# Fitting a nanobody to an RsbU-like phosphatase

How does a binder grip a surface that is oily in the middle and charged at the edges? This site on a phosphoserine phosphatase RsbU-like protein from Micrococcales offers two helical stretches bearing leucines, alanines and an isoleucine, bordered by acidic residues. The nanobody has to cover the hydrocarbon without stranding those charges away from water.

Target: MTVDAVDRVRQSYRVAFLRYLPRREEAALLTGYDIGRAALKERVSVVALSAIHHEVLTEALLEDGADAAHTITSAEQFLAEVLAPFDLASGVVGDLAPKPGAAGR

Starting nanobody: QVQLQESGGGLVQPGGSLRLSCAASGSISSFNIVGWYRQAPGKQREPVAISPSEAYPGYAEPVKGRFTISRDNAQNKVYLQMNSLKPEDTAVYYCWLFDLLTKELSWGQGTQVTVSS

Numbering runs sequentially along each chain, with no antibody scheme. The structures are all models, so every effect on binding is a prediction, not a measurement.

Initially, the nanobody's CDR2 residues I50, P52 and Y56 lie along the target's A51–L62 helix. I33 in CDR1, with W96, F98, L100 and K103 in CDR3, meets the target's A68–E76 helix. Each design mutates the incumbent, the best nanobody so far, and is compared with it.

1. Does P52V+K103H impair binding? No, predicted binding improves, and this becomes the incumbent. In CDR2, proline touched only the target's H54, while branched valine also reaches L57 and T58. In CDR3, histidine trades lysine's salt bridge to target E76 for a hydrogen bond and packs against T73 and E76. Broader packing may explain the gain, though neither mutation can be credited alone.

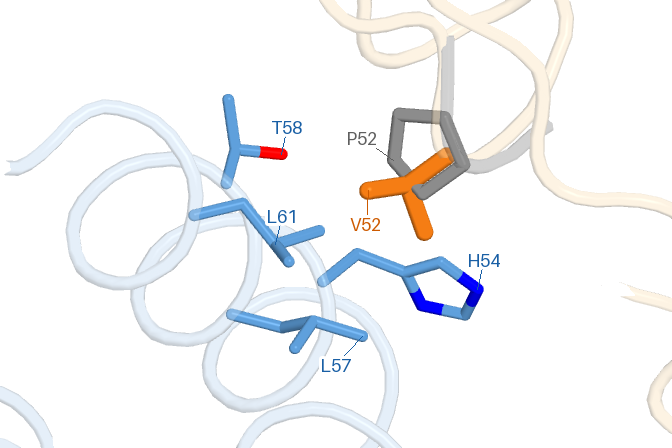
P52V near target H54, L57, T58 and L61, with the old side chain gray, the new one orange and the target's residues blue. Dashes in these pictures mark polar contacts in a single prediction; the text follows the consensus of the predictions, so the two can differ.

2. True or false: Y56W+G58D makes a weaker binder? True, it is predicted to be much weaker, and is dropped. Tryptophan keeps tyrosine's contacts with target A51 and H54. The CDR2 glycine only grazed target T58 and L62, but aspartate presses against L62, and a charge beside that leucine is plausibly costly.

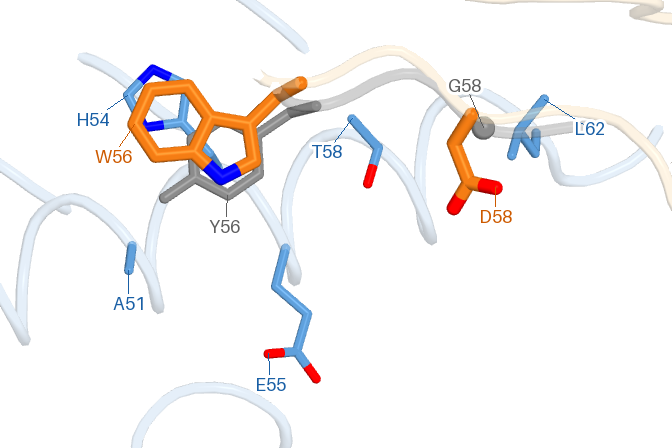
Y56W+G58D with target A51, H54, E55, T58 and L62.

3. Should Y59F+W96Y be considered a gain-of-binding variant? No, modelled binding falls sharply. CDR2 position 59 skims target L62 with either ring. W96 packed against target A68 and I72, whereas the smaller tyrosine only brushes L61 and A68, suggesting that this patch needs tryptophan's broad face.

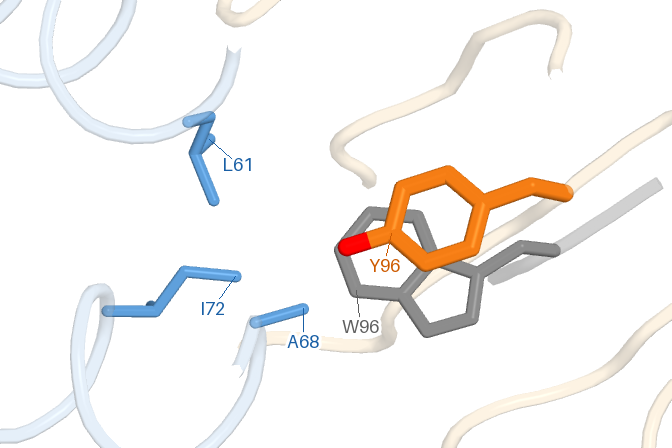
W96Y beside target L61, A68 and I72.

4. Is P57Q+F98I worse at binding than the incumbent? Yes, far worse in the prediction. CDR2 position 57 stays at the fringe of target T58. Isoleucine keeps phenylalanine's partners, target A69 and I72, and the binder's I33 gains L61. However, W96 loses I72 and H103 loses T73, so the flat ring may help seat its neighbors.

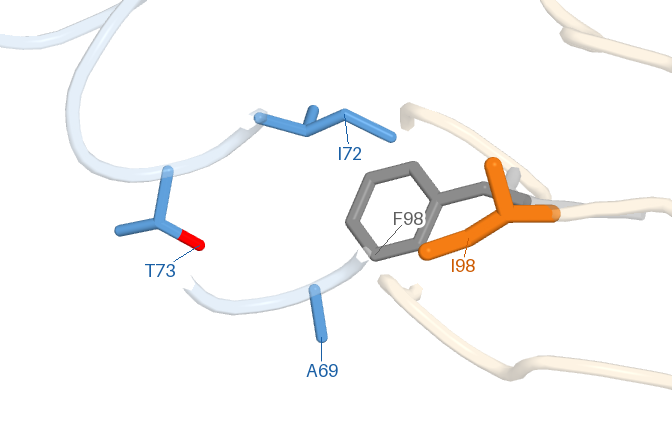
F98I near target A69, I72 and T73.

5. Does F98I+L100F damage binding? It does; computed binding suffers badly. Isoleucine now sits on target A68 and I72. Leucine lightly touched I72 and E76, and phenylalanine merely grazes E76. The binder's I33 picks up L61 and H103 picks up I72, but W96 loses both its packing partners, probably a poor exchange.

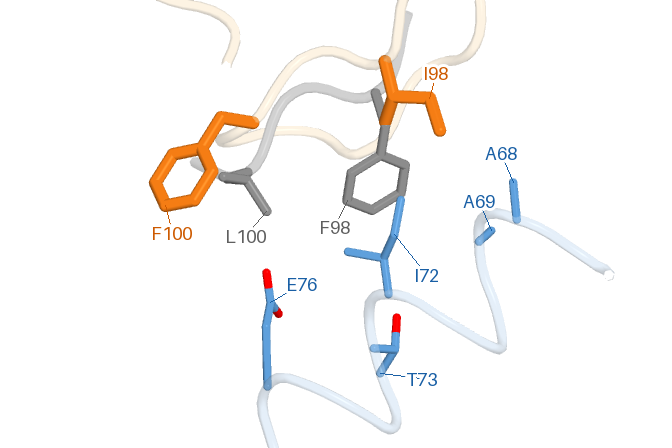
F98I+L100F with target A68, A69, I72, T73 and E76.

6. Does Y56K+G58R impair binding? Yes, severely, according to the model. No reliable bound arrangement emerges, so the new contacts are unknown. Positive charges might seem suited to an acidic target, but these remove a ring from target A51 and H54 and put a long side chain where glycine adjoined T58 and L62.

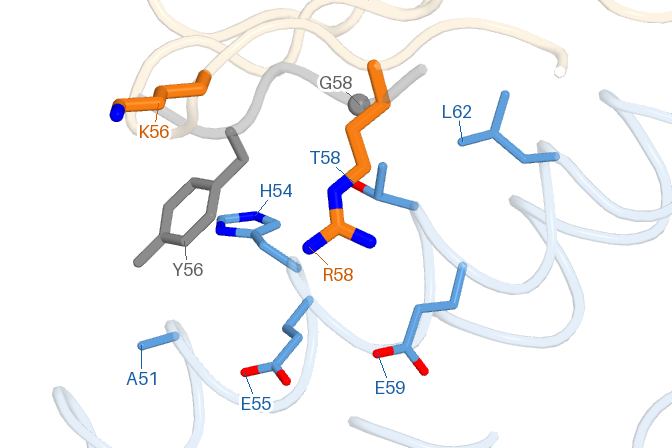
Y56K+G58R with target A51, H54, E55, T58, E59 and L62.

7. True or false: W96Y+F98W weakens the binder? True, predicted binding drops steeply, and the nanobody cannot be placed with confidence. The original rings covered target A68, A69 and I72. Moving the larger ring from 96 to 98 keeps the pair aromatic, so shape presumably matters too.

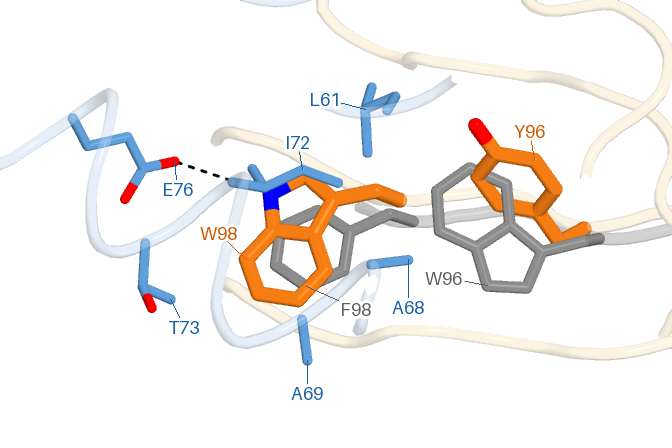
W96Y+F98W with target L61, A68, A69, I72, T73 and E76.

8. Is I50L+P57R a gain-of-binding variant? No, it is expected to lose binding. Leucine packs on target L61 and L62 just as isoleucine did, and arginine, like proline, hardly reaches T58. These contacts don't explain the loss.

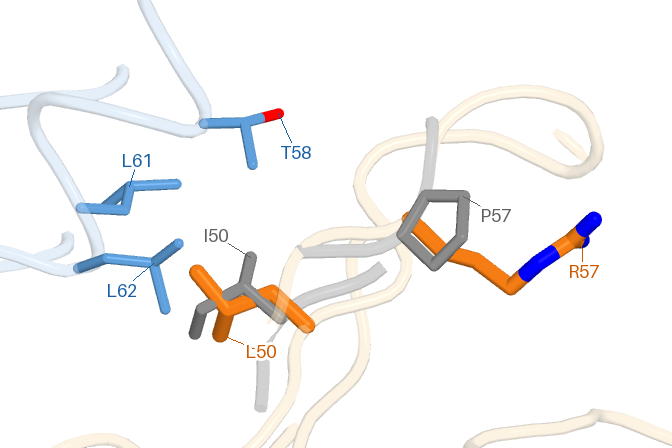
I50L+P57R near target T58, L61 and L62.

9. Does G58F+F98Y bind worse than the incumbent? Yes, it is predicted to be far worse, with no trustworthy pose. Tyrosine adds just a hydroxyl to the ring on target A69 and I72. Phenylalanine adds a whole ring where glycine lay near T58 and L62, making crowding there the likelier, though unproven, cause.

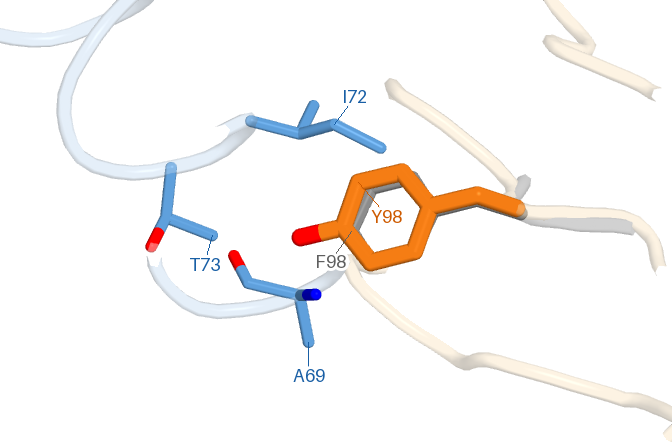
F98Y laid onto the earlier design's pose, with target A69, I72 and T73.

10. Does P57T+L105Q damage binding? It doesn't; predicted binding improves, and both mutations join the incumbent. Threonine grazes target T58 as proline did. In CDR3, leucine had no steady contact, while glutamine brushes target A68 and A69. Such light contacts explain little, though polar residues may suit these peripheral positions.

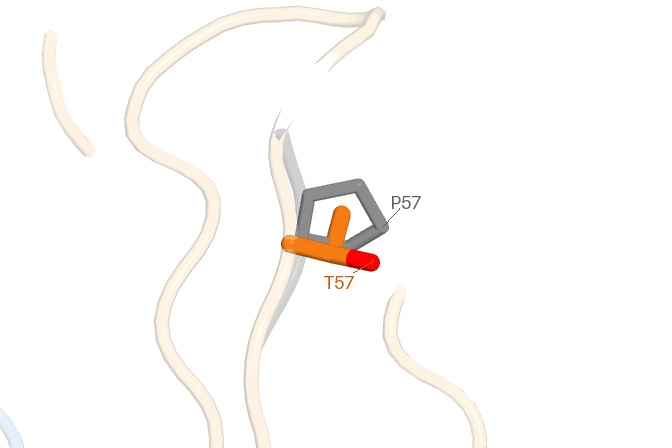
P57T, with no target residue close enough to draw.

11. Does I33V+Y56L impair binding? Yes, modelled binding weakens. The shorter valine gives up isoleucine's packing on target I72 and only skims L61. Leucine keeps tyrosine's contact with target H54 but loses A51. Both mutations shrink the covered surface, and either could be responsible.

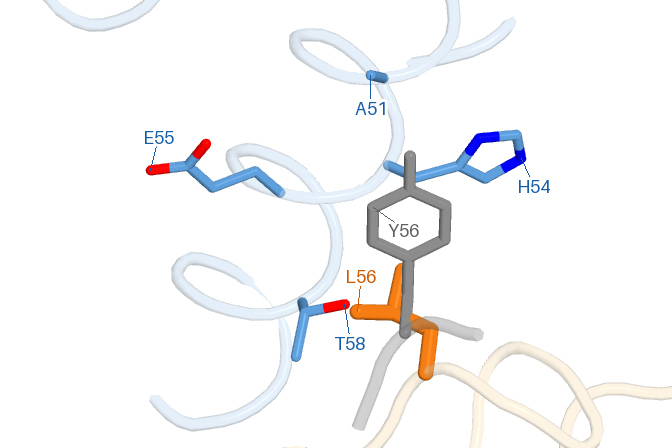
Y56L near target A51, H54, E55 and T58.

12. True or false: G58M+H103K makes a weaker binder? True, much weaker by prediction. Methionine packs on target T58, E59 and L62, where glycine made little contact, and the binder's I50 gains T58. Lysine restores the salt bridge to E76 in place of histidine's hydrogen bond and packing. Extra contacts are no guarantee: every replacement of G58 so far accompanies a large loss, hinting at limited room or a backbone that needs glycine.

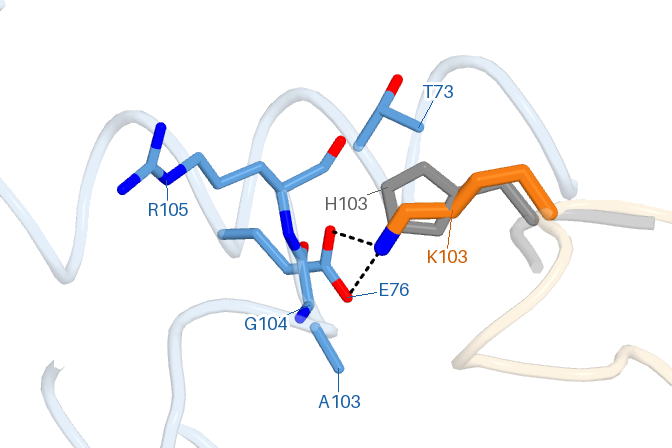
H103K with the target's T73, E76, A103, G104 and R105.

13. Should Y56N+F98Y count as a gain in binding? No, it is predicted to be about neutral, so the incumbent stays. Asparagine keeps target H54 and loses A51 but hydrogen-bonds to T58, perhaps compensating for the missing ring. Tyrosine at 98 retains A69 and I72, although the binder's H103 loses its hydrogen bond to E76.

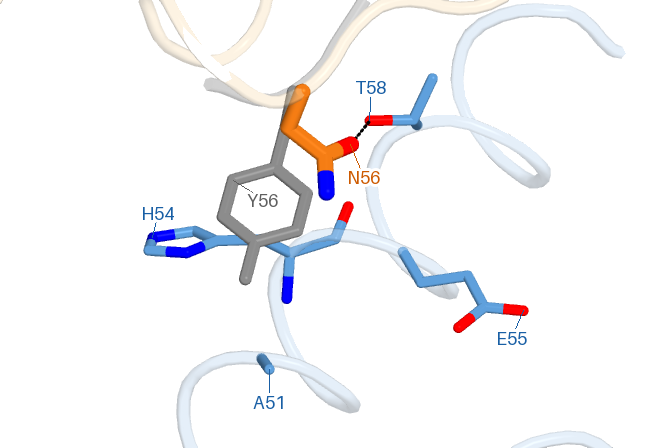
Y56N beside target A51, H54, E55 and T58.

14. Is I33W+F98Y a worse binder than the incumbent? Yes, by a wide computed margin. Tryptophan leaves isoleucine's partner, target I72, for H54, L57 and L61, while the binder's V52 loses L57 and T58. Y98 still covers A69 and I72 and was tolerated in design 13, so the bulky tryptophan probably intrudes on valine's space.

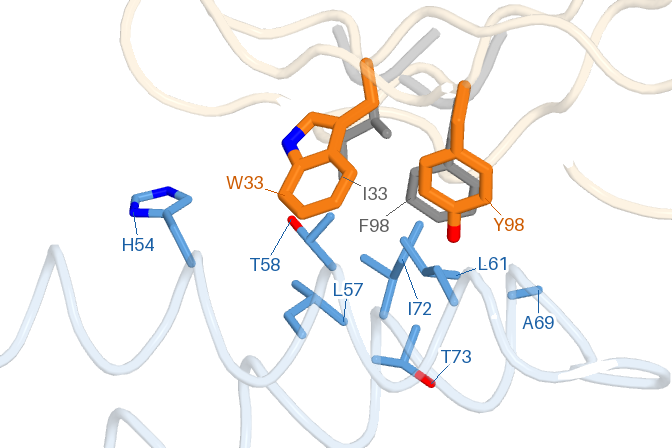
I33W+F98Y with target H54, L57, T58, L61, A69, I72 and T73.

15. Does Y56F+F98Y damage binding? It doesn't; predicted binding holds about steady, and the incumbent remains. F56 keeps target A51 and H54 and adds E55, suggesting that tyrosine's hydroxyl is dispensable here. Y98 keeps A69 and I72. Elsewhere the binder's I33 gains L61, while W96 loses I72 and H103 loses its hydrogen bond to E76.

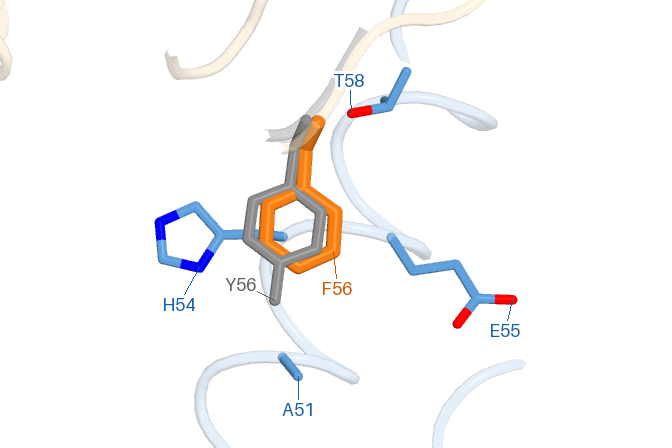
Y56F near target A51, H54, E55 and T58.

16. Does S53L+W96I impair binding? Yes, modelled binding is greatly impaired. In CDR2, serine had no steady partner and leucine now packs on target H54. But isoleucine at 96 loses I72 and scarcely reaches A68, again suggesting that a smaller side chain cannot cover tryptophan's patch.

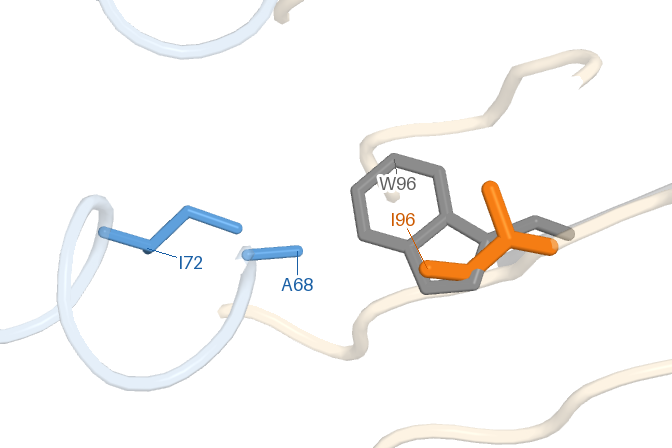
W96I beside target A68 and I72.

17. True or false: Y59H+F98I weakens binding? True, the prediction is weaker. Histidine grazes target L62 as tyrosine did. I98 keeps I72 but shifts from A69 to A68, and the binder's I33 gains L61. All three designs carrying F98I fare worse, which points toward a preference for a ring there.

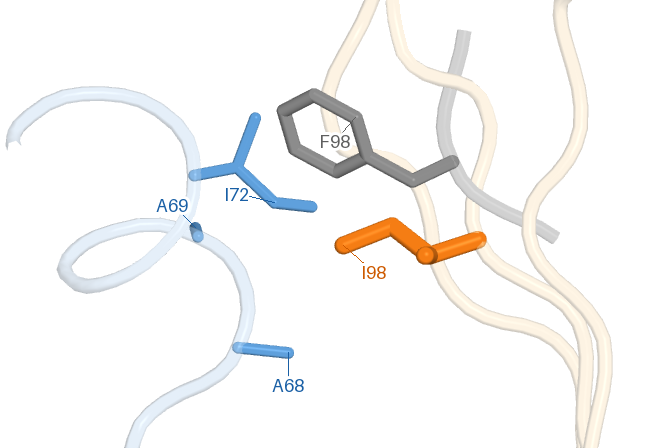
F98I near target A68, A69 and I72.

The best overall is design 10, carrying P52V+P57T+K103H+L105Q. Its modelled interface is confident, and it is predicted to bind far better than the starting nanobody.

Final nanobody: QVQLQESGGGLVQPGGSLRLSCAASGSISSFNIVGWYRQAPGKQREPVAISVSEAYTGYAEPVKGRFTISRDNAQNKVYLQMNSLKPEDTAVYYCWLFDLLTHEQSWGQGTQVTVSS

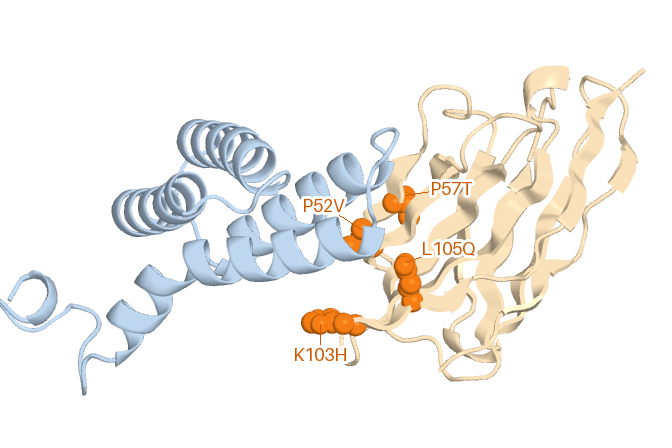
The final complex, with the target pale blue, the binder pale orange and side chains that differ from the start as orange spheres.

So what does this target want? The mutations came in pairs, so single-position preferences are inferences. The predictions favor a closely fitted nonpolar core: the binder's W96 on target A68 and I72, phenylalanine or tyrosine at 98 on A69 and I72, and medium-sized I33 on I72. Along the other helix, they favor the binder's I50 on L61 and L62, framework P47 on L62, and V52 on H54, L57 and T58.

At the edges, the favored design has H103 hydrogen-bonding to target E76, with polar T57 and Q105 on the fringe. Binder position 56 appears to accept tyrosine, phenylalanine or a hydrogen-bonding asparagine against H54. Framework E46 remains near the target's like-charged D64, a possible repulsion left untested.

The predictions argue against replacing the binder's G58, shrinking W96, resizing I33 or putting isoleucine at 98. They also give no support to adding positive charge simply because the target is acidic.